The target was an ArdC family protein from bacteria.

Target sequence: NYSFRNTVLIAMQNPDASLVAGFYAWKNNFERNVMKGQKGIKIIAPSPYKIKQERQKIDPHTQKPVIGKDGKPVTEEKEVSIPAYKVVSVFDVSQTEG

Starting nanobody, numbered sequentially along the chain, as is the target: EVQLVESGGGLVQPGGSLRLSCAASGVTFSGYTVGWFRQAPGKGREFVATHAIVLGVDRTNYADSVKGRFTISRDNAGNSVYLQMNSLRAEDTAVYYCLFGEFFVSYYSGNNQYWGQGTQVTVSS

Computed backbone of the complex, before any changes:
């Protein structure tokens, strides 16, 4: 469970943490700023990225490549999402000021 | 529908005490953080106190300005939160808002918190 893993990471790094959010979430959702010099709590967040790949167009009826008038397979551009993760900083309410 | 209703505010002399209550309804979210913020005229919302149960362990935080004077608590059912305010000072004058939210909101979606309507606390001679 991704949410559970981050909860454990937060609890291990700051045993007093009680309300935790990202840097921009403090400003945008709580109208609070992270105080200067505060050490972030490190968690893992998904950061997928997309790439474009040309793939052979497959006839859904025949399950075979579509062939063009020139006798070559027809291709289509398909956007593929690649899973990735990054380490990000989050902050407890005690690390913020309003 | 989630509703938070604060009560217990009022006018009190310096050195006095008040107890704020916040009753939550329409929620089934066990394990969420509860808390209090306050807002004086012309200022942003100031953190006052939070209570959370994280992995079965109670966690409580207070702003430095209220430590030793204010105590947050919640009932056994977890649907009400209280703020006991002792040794009140003029600087404690504010609208007090209760907060009900997740301990950690997803890094990308920070929208799962609820606020009450506020209750006025005025500390004046």
């Amino acid at each position: 469970n991704y949410s559970f893993r981050n909860t454990v990471l937060i609890a291990m790094q700051n045993p007093d943490a009680s309300l935790v959010a990202g840097f921009y979430a403090w400003k945008n959702n709580f109208e609070r700023n992270v105080m200067k010099g505060q050490k972030g709590i490190k968690i893992i967040a998904p950061s997928p990225y997309k790439i474009k790949q040309e793939r052979q167009k497959i006839d859904p009826h025949t399950q075979k490549p579509v062939i063009g008038k020139d006798g070559k397979p027809v291709t289509e551009e398909k956007e593929v999402s690649i899973p990735a993760y990054k380490v990000v900083s989050v902050f407890d309410v005690s690390q913020t000021e309003g | 529908e989630v509703q938070l209703v604060e009560s217990g505010g009022g006018l009190v002399q310096p050195g006095g005490s008040l107890r704020l209550s916040c009753a939550a309804s329409g929620v089934t979210f066990s394990g969420y953080t509860v808390g209090w913020f306050r807002q004086a005229p012309g200022k942003g919302r100031e953190f006052v106190a939070t209570h959370a149960i994280v992995l079965g362990v109670d966690r409580t935080n207070y702003a430095d300005s209220v430590k030793g004077r204010f105590t947050i608590s919640r009932d056994n059912a977890g649907n009400s939160v209280y703020l006991q305010m002792n040794s009140l000072r003029a600087e404690d004058t504010a609208v007090y808002y209760c907060l009900f939210g997740e301990f950690f909101v997803s890094y990308y979606s920070g929208n799962n918190q609820y606020w009450g309507q506020g209750t006025q606390v005025t500390v004046s001679s």

Every structure and binding effect described here was computed, and none was measured.

Round 1 tried G110Y in the nanobody's CDR3 loop, and predicted affinity came out about level. Gly110 had only grazed the target's Asn29, and the much larger tyrosine did no more. Framework residue Phe37 picked up a contact with the target's Leu19, without evident benefit, so the starting design stayed.

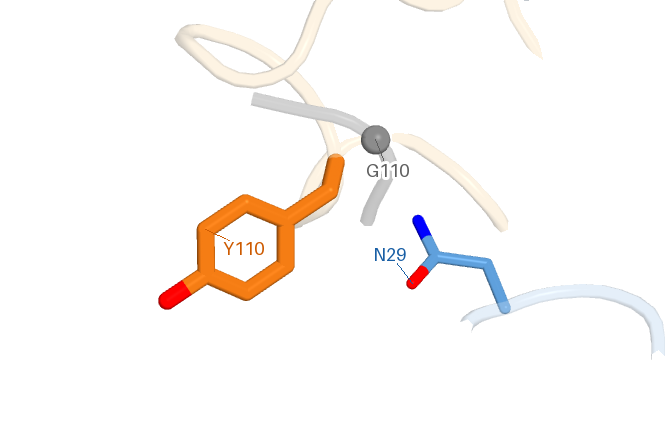
G110Y beside the target's Asn29, with the old side chain in gray, the new one in orange and target residues in blue. The close-ups each come from a single predicted structure, whose polar contacts are dashed; the description keeps to bonds found in a majority of the models.

What G110R produced in round 2 was essentially unaltered predicted binding. The long, positively charged arginine found no lasting partner, giving up even glycine's light touch on the target's Asn29. The nanobody's Phe37 again met the target's Leu19, and the substitution was left behind.

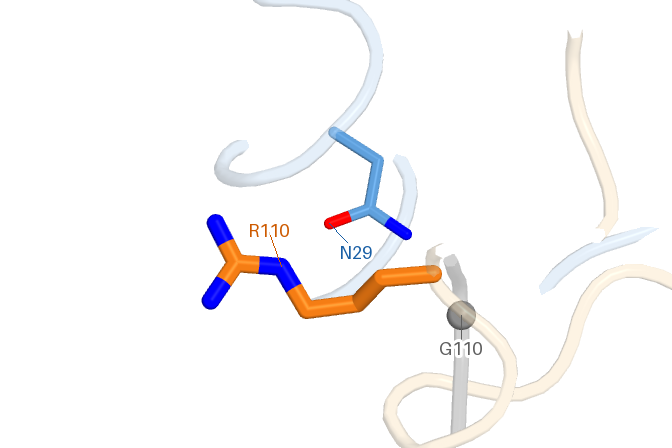
G110R near the target's Asn29, with the old binder laid onto the new pose.

In round 3, the CDR3 variant F103A showed a loss of predicted affinity. Phe103 had nestled against the target's Thr7, Ile10, Ala17, Ser18 and Val20, with a backbone-to-backbone hydrogen bond to Val20. Alanine held none of these, and neighboring Phe104 lost the target's Ile43 and Val90. New framework contacts did not compensate. The ring probably both filled a largely nonpolar patch and steadied the loop, and it was retained.

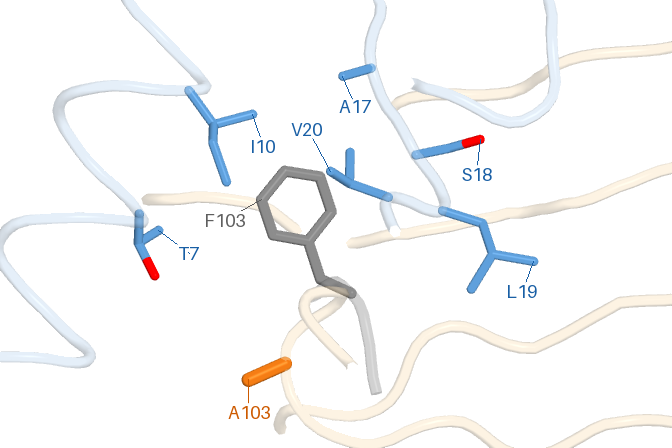
F103A with the target's Thr7, Ile10, Ala17, Ser18, Leu19 and Val20.

Round 4 tested G110D, and the affinity prediction was roughly flat. Aspartate lacked glycine's faint contact with the target's Asn29 and made no steady one of its own. With aromatic, positive and negative side chains all faring alike, position 110 seemed to ask little of its side chain. Glycine stayed.

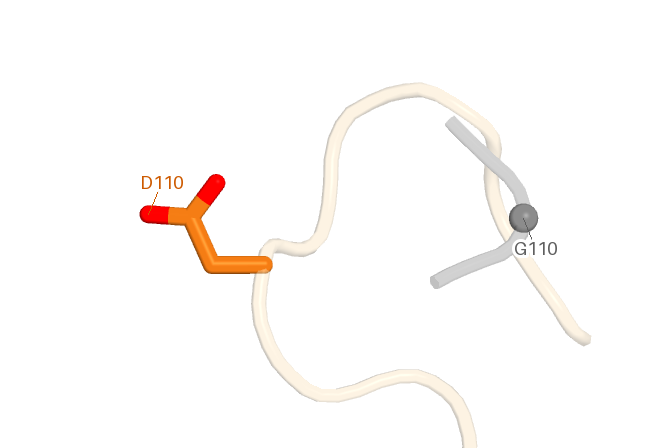
G110D, with the old binder laid onto the new pose and no target residue close enough to draw.

Round 5 brought L99Y in CDR3, which left modelled binding much as it was. Leu99 had only brushed the target's Leu19 and Phe30, whereas tyrosine rested against both. The nanobody's Phe104 also gained the target's Ala21, but its Tyr108 stopped leaning on Pro46. Those changes may have cancelled out, and leucine was kept.

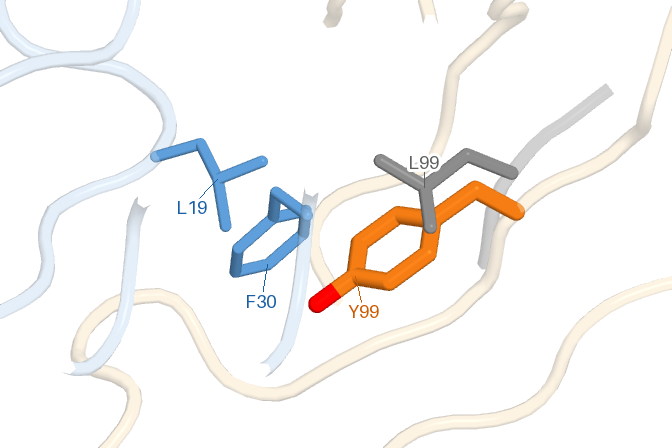
L99Y with the target's Leu19 and Phe30.

Round 6's variant, G31I in CDR1, gained predicted affinity. Neither glycine nor isoleucine held a steady contact with the target, so there was no direct explanation. The gains lay in the framework, where Phe37 met the target's Phe30, Phe47 met its Arg32, and the backbone of Arg45 hydrogen-bonded to its Glu31. Replacing flexible glycine with a branched residue may have shifted how the nanobody sat. This became the best design so far.

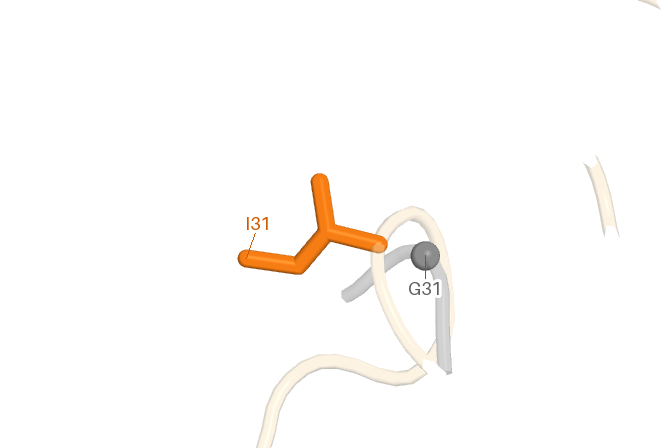
G31I, with no target residue close enough to draw.

With N112D in round 7, predicted affinity held about steady. This CDR3 position had no persistent target contact as either asparagine or aspartate, so the added negative charge apparently had little to attract or repel. The substitution was not carried forward.

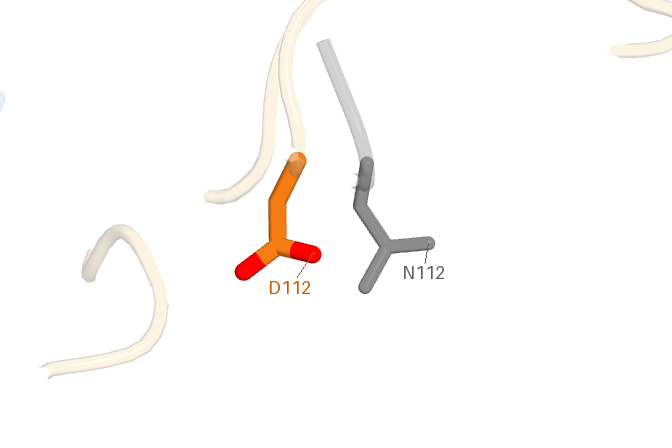
N112D, with no target residue near enough to be shown.

The result of R59G in round 8 was little change in expected binding. In CDR2, Arg59 had hydrogen-bonded to the backbone of the target's Asn14, Pro15 and Ala17 and lain along the stretch from Pro15 to Ser18. Glycine merely skimmed Asp16, Ala17 and Ser18. The contacts did not explain why so much could go at so little cost, though exposed hydrogen bonds often add little because water can replace them. Arginine remained.

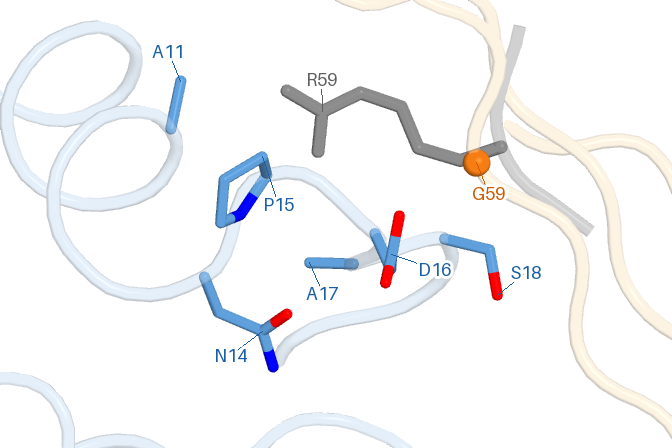
R59G with the target's Ala11, Asn14, Pro15, Asp16, Ala17 and Ser18.

In round 9, variant L99E suffered a large predicted affinity loss. Where leucine had lightly touched the target's Leu19 and Phe30, glutamate pressed against Phe30 alone. The nanobody's Arg45 switched its backbone hydrogen bond from the target's Glu31 to Arg32, and its Arg59 no longer lay against Ala17 and Ser18. A charge was probably costly in these greasy surroundings, which had accepted tyrosine. The variant was dropped.

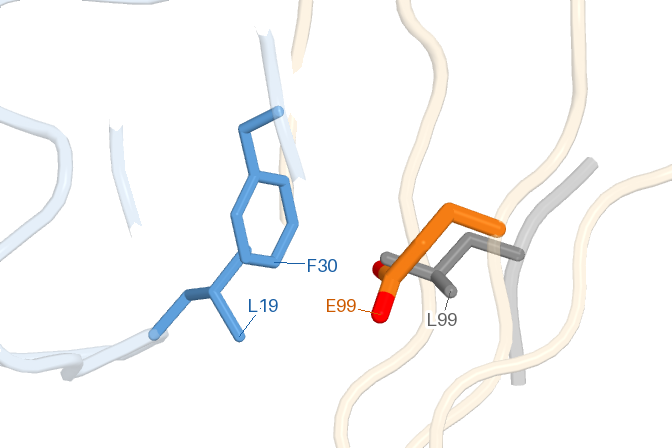
L99E with the target's Leu19 and Phe30.

Round 10 put A52Y into CDR2, and predicted affinity fell sharply. Ala52 had sat against the target's Ser18, but with tyrosine the complex could not be modelled reliably, leaving no new contacts to read. The likeliest inference was that a space suited to a methyl group could not take a ring. Alanine stayed.

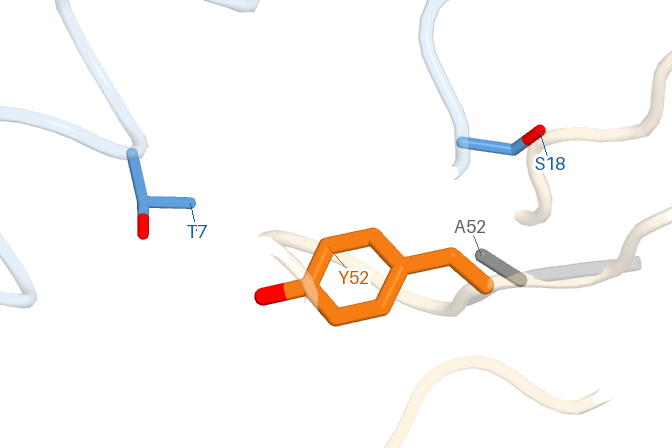
A52Y with the target's Thr7 and Ser18.

What F104L delivered in round 11 was tighter predicted binding. In CDR3, Phe104 had contacted the target's Ile10, Val20, Ile43 and Val90. Leucine let go of Val90, kept the others and added Asn6. Meanwhile the nanobody's Tyr107 settled against the target's Gly22, and its Asn111 hydrogen-bonded to Asn29. A smaller, equally greasy side chain may have fitted this patch more comfortably and let the loop seat better. Leu104 joined Ile31 in the best design so far.

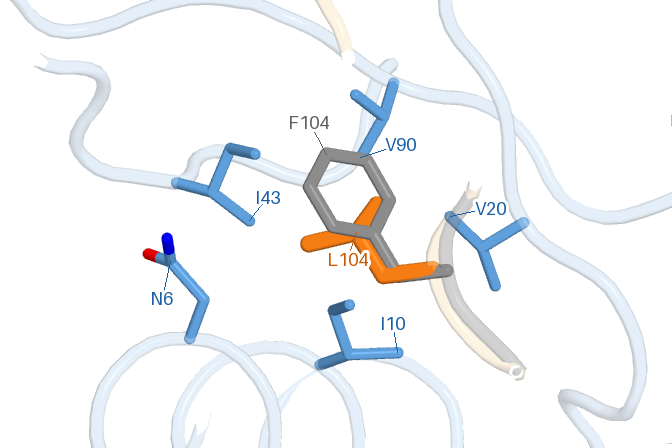
F104L with the target's Asn6, Ile10, Val20, Ile43 and Val90.

Round 12 combined T50N+V105S+Y107F for a steep drop in predicted affinity. In CDR2, Asn50 still hydrogen-bonded to the target's Ser18, now through its backbone too, but lacked threonine's contact with Leu19. In CDR3, Ser105 kept valine's backbone bond to the target's Val20 and its contact with Ala21, but lost Phe30. Phe107 lay against the target's Ala45 instead of Gly22, Val88 and Val90. Elsewhere, the nanobody's Arg59 and Asn61 lost hydrogen bonds. Reduced nonpolar contact was a plausible cause, but no single substitution could be blamed, and none was kept.

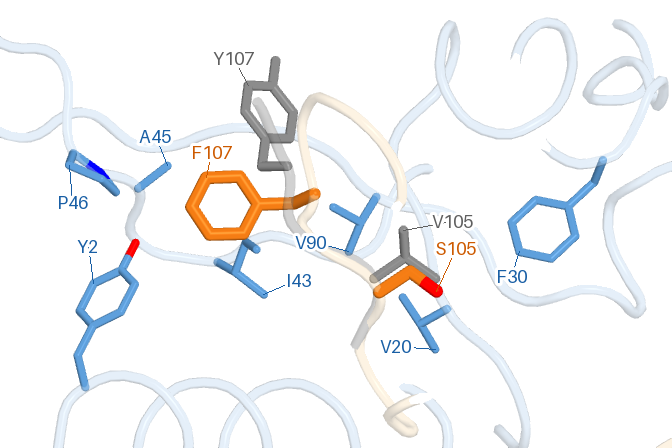
Y107F and V105S with the target's Tyr2, Val20, Phe30, Ile43, Ala45, Pro46 and Val90.

Variant L99A, in round 13, showed a large loss of predicted affinity and was discarded. No trustworthy binding pose emerged, although leucine had made only glancing contact with the target's Leu19 and Phe30. Since tyrosine had been tolerated and glutamate had not, position 99 seemed to need a bulky, uncharged side chain, perhaps to support CDR3 itself.

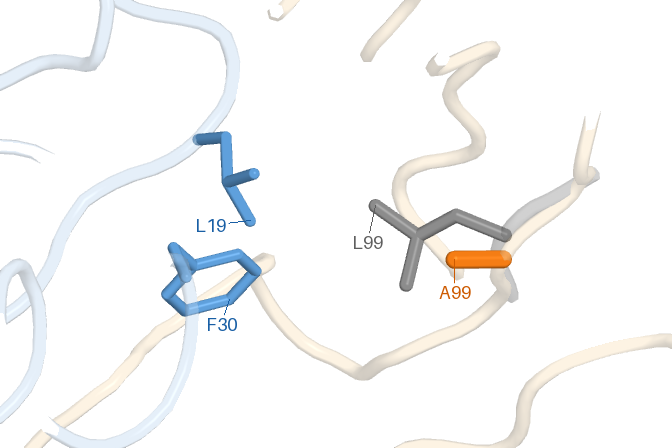
L99A with the target's Leu19 and Phe30, the variant laid onto the earlier design's pose.

Round 14 tried L104D, and the affinity prediction plunged. Of leucine's target partners, Asn6, Ile10, Val20 and Ile43, aspartate retained only Ile10. The nanobody's Tyr107 also lost the target's Gly22 and Val88, and its Tyr108 lost a hydrogen bond to the backbone of Pro46. Aspartate resembles leucine in shape, so its charge was probably what this hydrophobic patch could not accommodate. Leucine stayed.

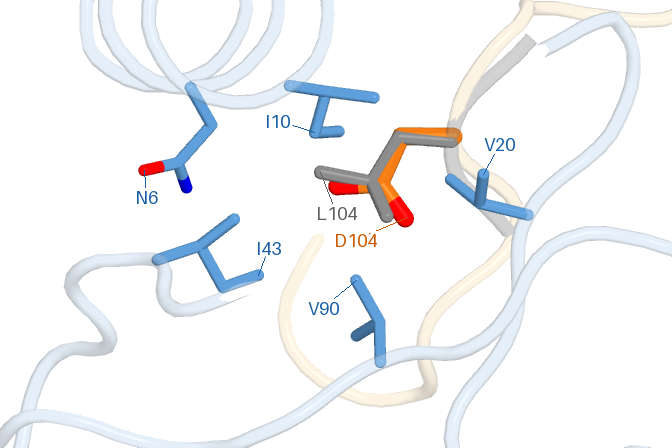
L104D with the target's Asn6, Ile10, Val20, Ile43 and Val90.

What came of L104Y in round 15 was weaker predicted binding, and it too was set aside. Tyrosine kept the target's Ile10 and Ile43 and reached Val90, much as phenylalanine had, but gave up Asn6 and Val20. The nanobody's Tyr107 again lost Gly22 and Val88, and its Phe37 lost Phe30. Across the variants here, the site seemed to tolerate a ring better than a charge, while preferring a compact aliphatic group.

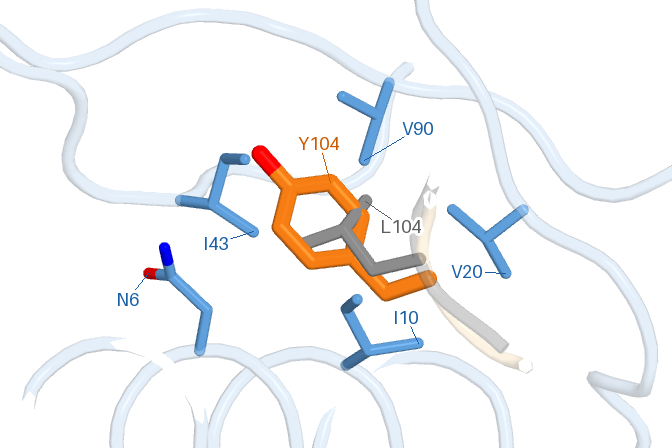
L104Y with the target's Asn6, Ile10, Val20, Ile43 and Val90.

Round 16's variant, I31V+L99A+L104D, lost heavily in predicted affinity. Without a dependable pose, its contacts could not be read. L99A and L104D had each been very damaging alone, probably by removing hydrophobic bulk, so the result said nothing separate about valine at position 31. The best design so far was unchanged.

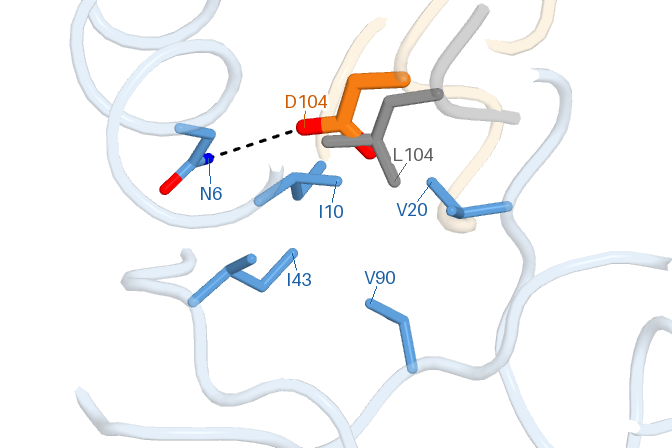
L104D in the combined variant, with the target's Asn6, Ile10, Val20, Ile43 and Val90.

With T33I in round 17, predicted affinity went far down. In CDR1, Thr33 had hydrogen-bonded to the backbone of the target's Ser18 while resting against Leu19. Isoleucine preserved the Leu19 contact but had no hydroxyl for the bond. The nanobody's Tyr108 also stopped leaning on the target's Pro46, and Asn111 lost its bond to Asn29. Unlike Arg59's hydrogen bonds, this one appeared to matter, though isoleucine's extra bulk may also have hurt. Threonine was retained.

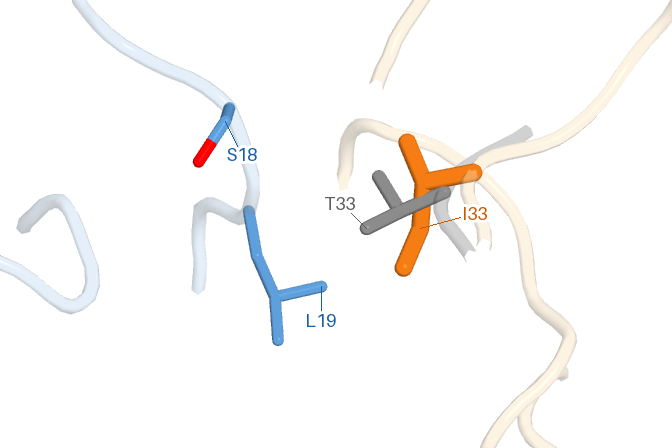
T33I with the target's Ser18 and Leu19.

What L55F+V105I+S106D produced in round 18 was stronger predicted binding, and the set was adopted. In CDR2, Phe55 met the same target residues as leucine had, Phe4, Thr7 and Val8, now with a broader aromatic face. In CDR3, Ile105 kept valine's backbone bond to the target's Val20 and its contacts with Ala21 and Phe30, and extended to Leu19. Position 106 had no steady contact as serine or aspartate. Fuller hydrophobic packing was a reasonable explanation, but the credit could not be divided among the substitutions.

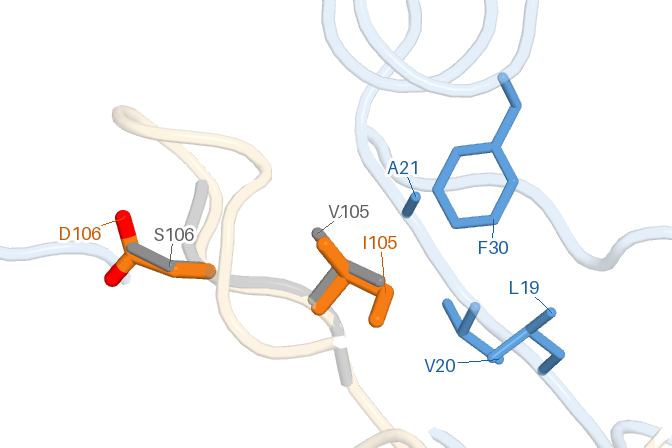
V105I and S106D with the target's Leu19, Val20, Ala21 and Phe30.

That design, carrying G31I+L55F+F104L+V105I+S106D, was the best overall. It was predicted to bind far better than the starting nanobody, with a confidently modelled interface.

Final sequence: EVQLVESGGGLVQPGGSLRLSCAASGVTFSIYTVGWFRQAPGKGREFVATHAIVFGVDRTNYADSVKGRFTISRDNAGNSVYLQMNSLRAEDTAVYYCLFGEFLIDYYSGNNQYWGQGTQVTVSS

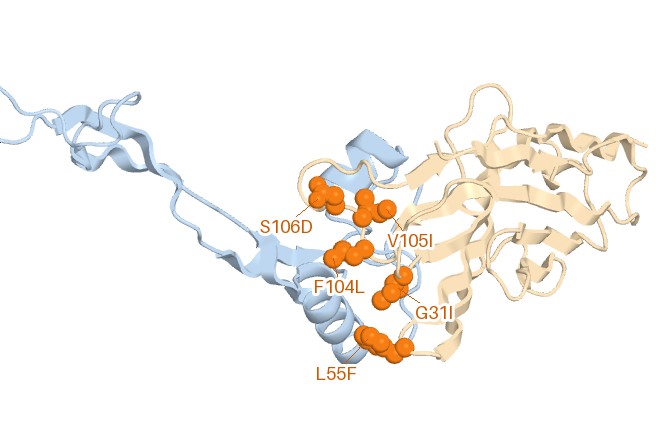
The whole final complex, with the target in pale blue, the nanobody in pale orange and side chains that differ from the start as orange spheres.

The predictions favored a binder that covered the target's hydrophobic surface around Ile10, Leu19, Val20, Phe30 and Ile43 with well-sized side chains. In CDR3, that meant phenylalanine at 103, leucine in preference to a ring at 104, and a bulky, uncharged residue at 99. Isoleucine at 105, phenylalanine at 55 and tyrosine at 107 fitted the same picture, though none was tested alone. Near the target's Ser18, the predictions favored a hydrogen-bonding threonine at binder position 33 and a small residue at 52. Isoleucine at 31 helped without a steady contact of its own, while positions 59, 110 and 112 tolerated the substitutions tried. The changes to avoid, by these predictions, were negative charge at 99 or 104, trimming 99 or 103 to alanine, crowding 52, and trading the hydroxyl at 33 for a greasy group.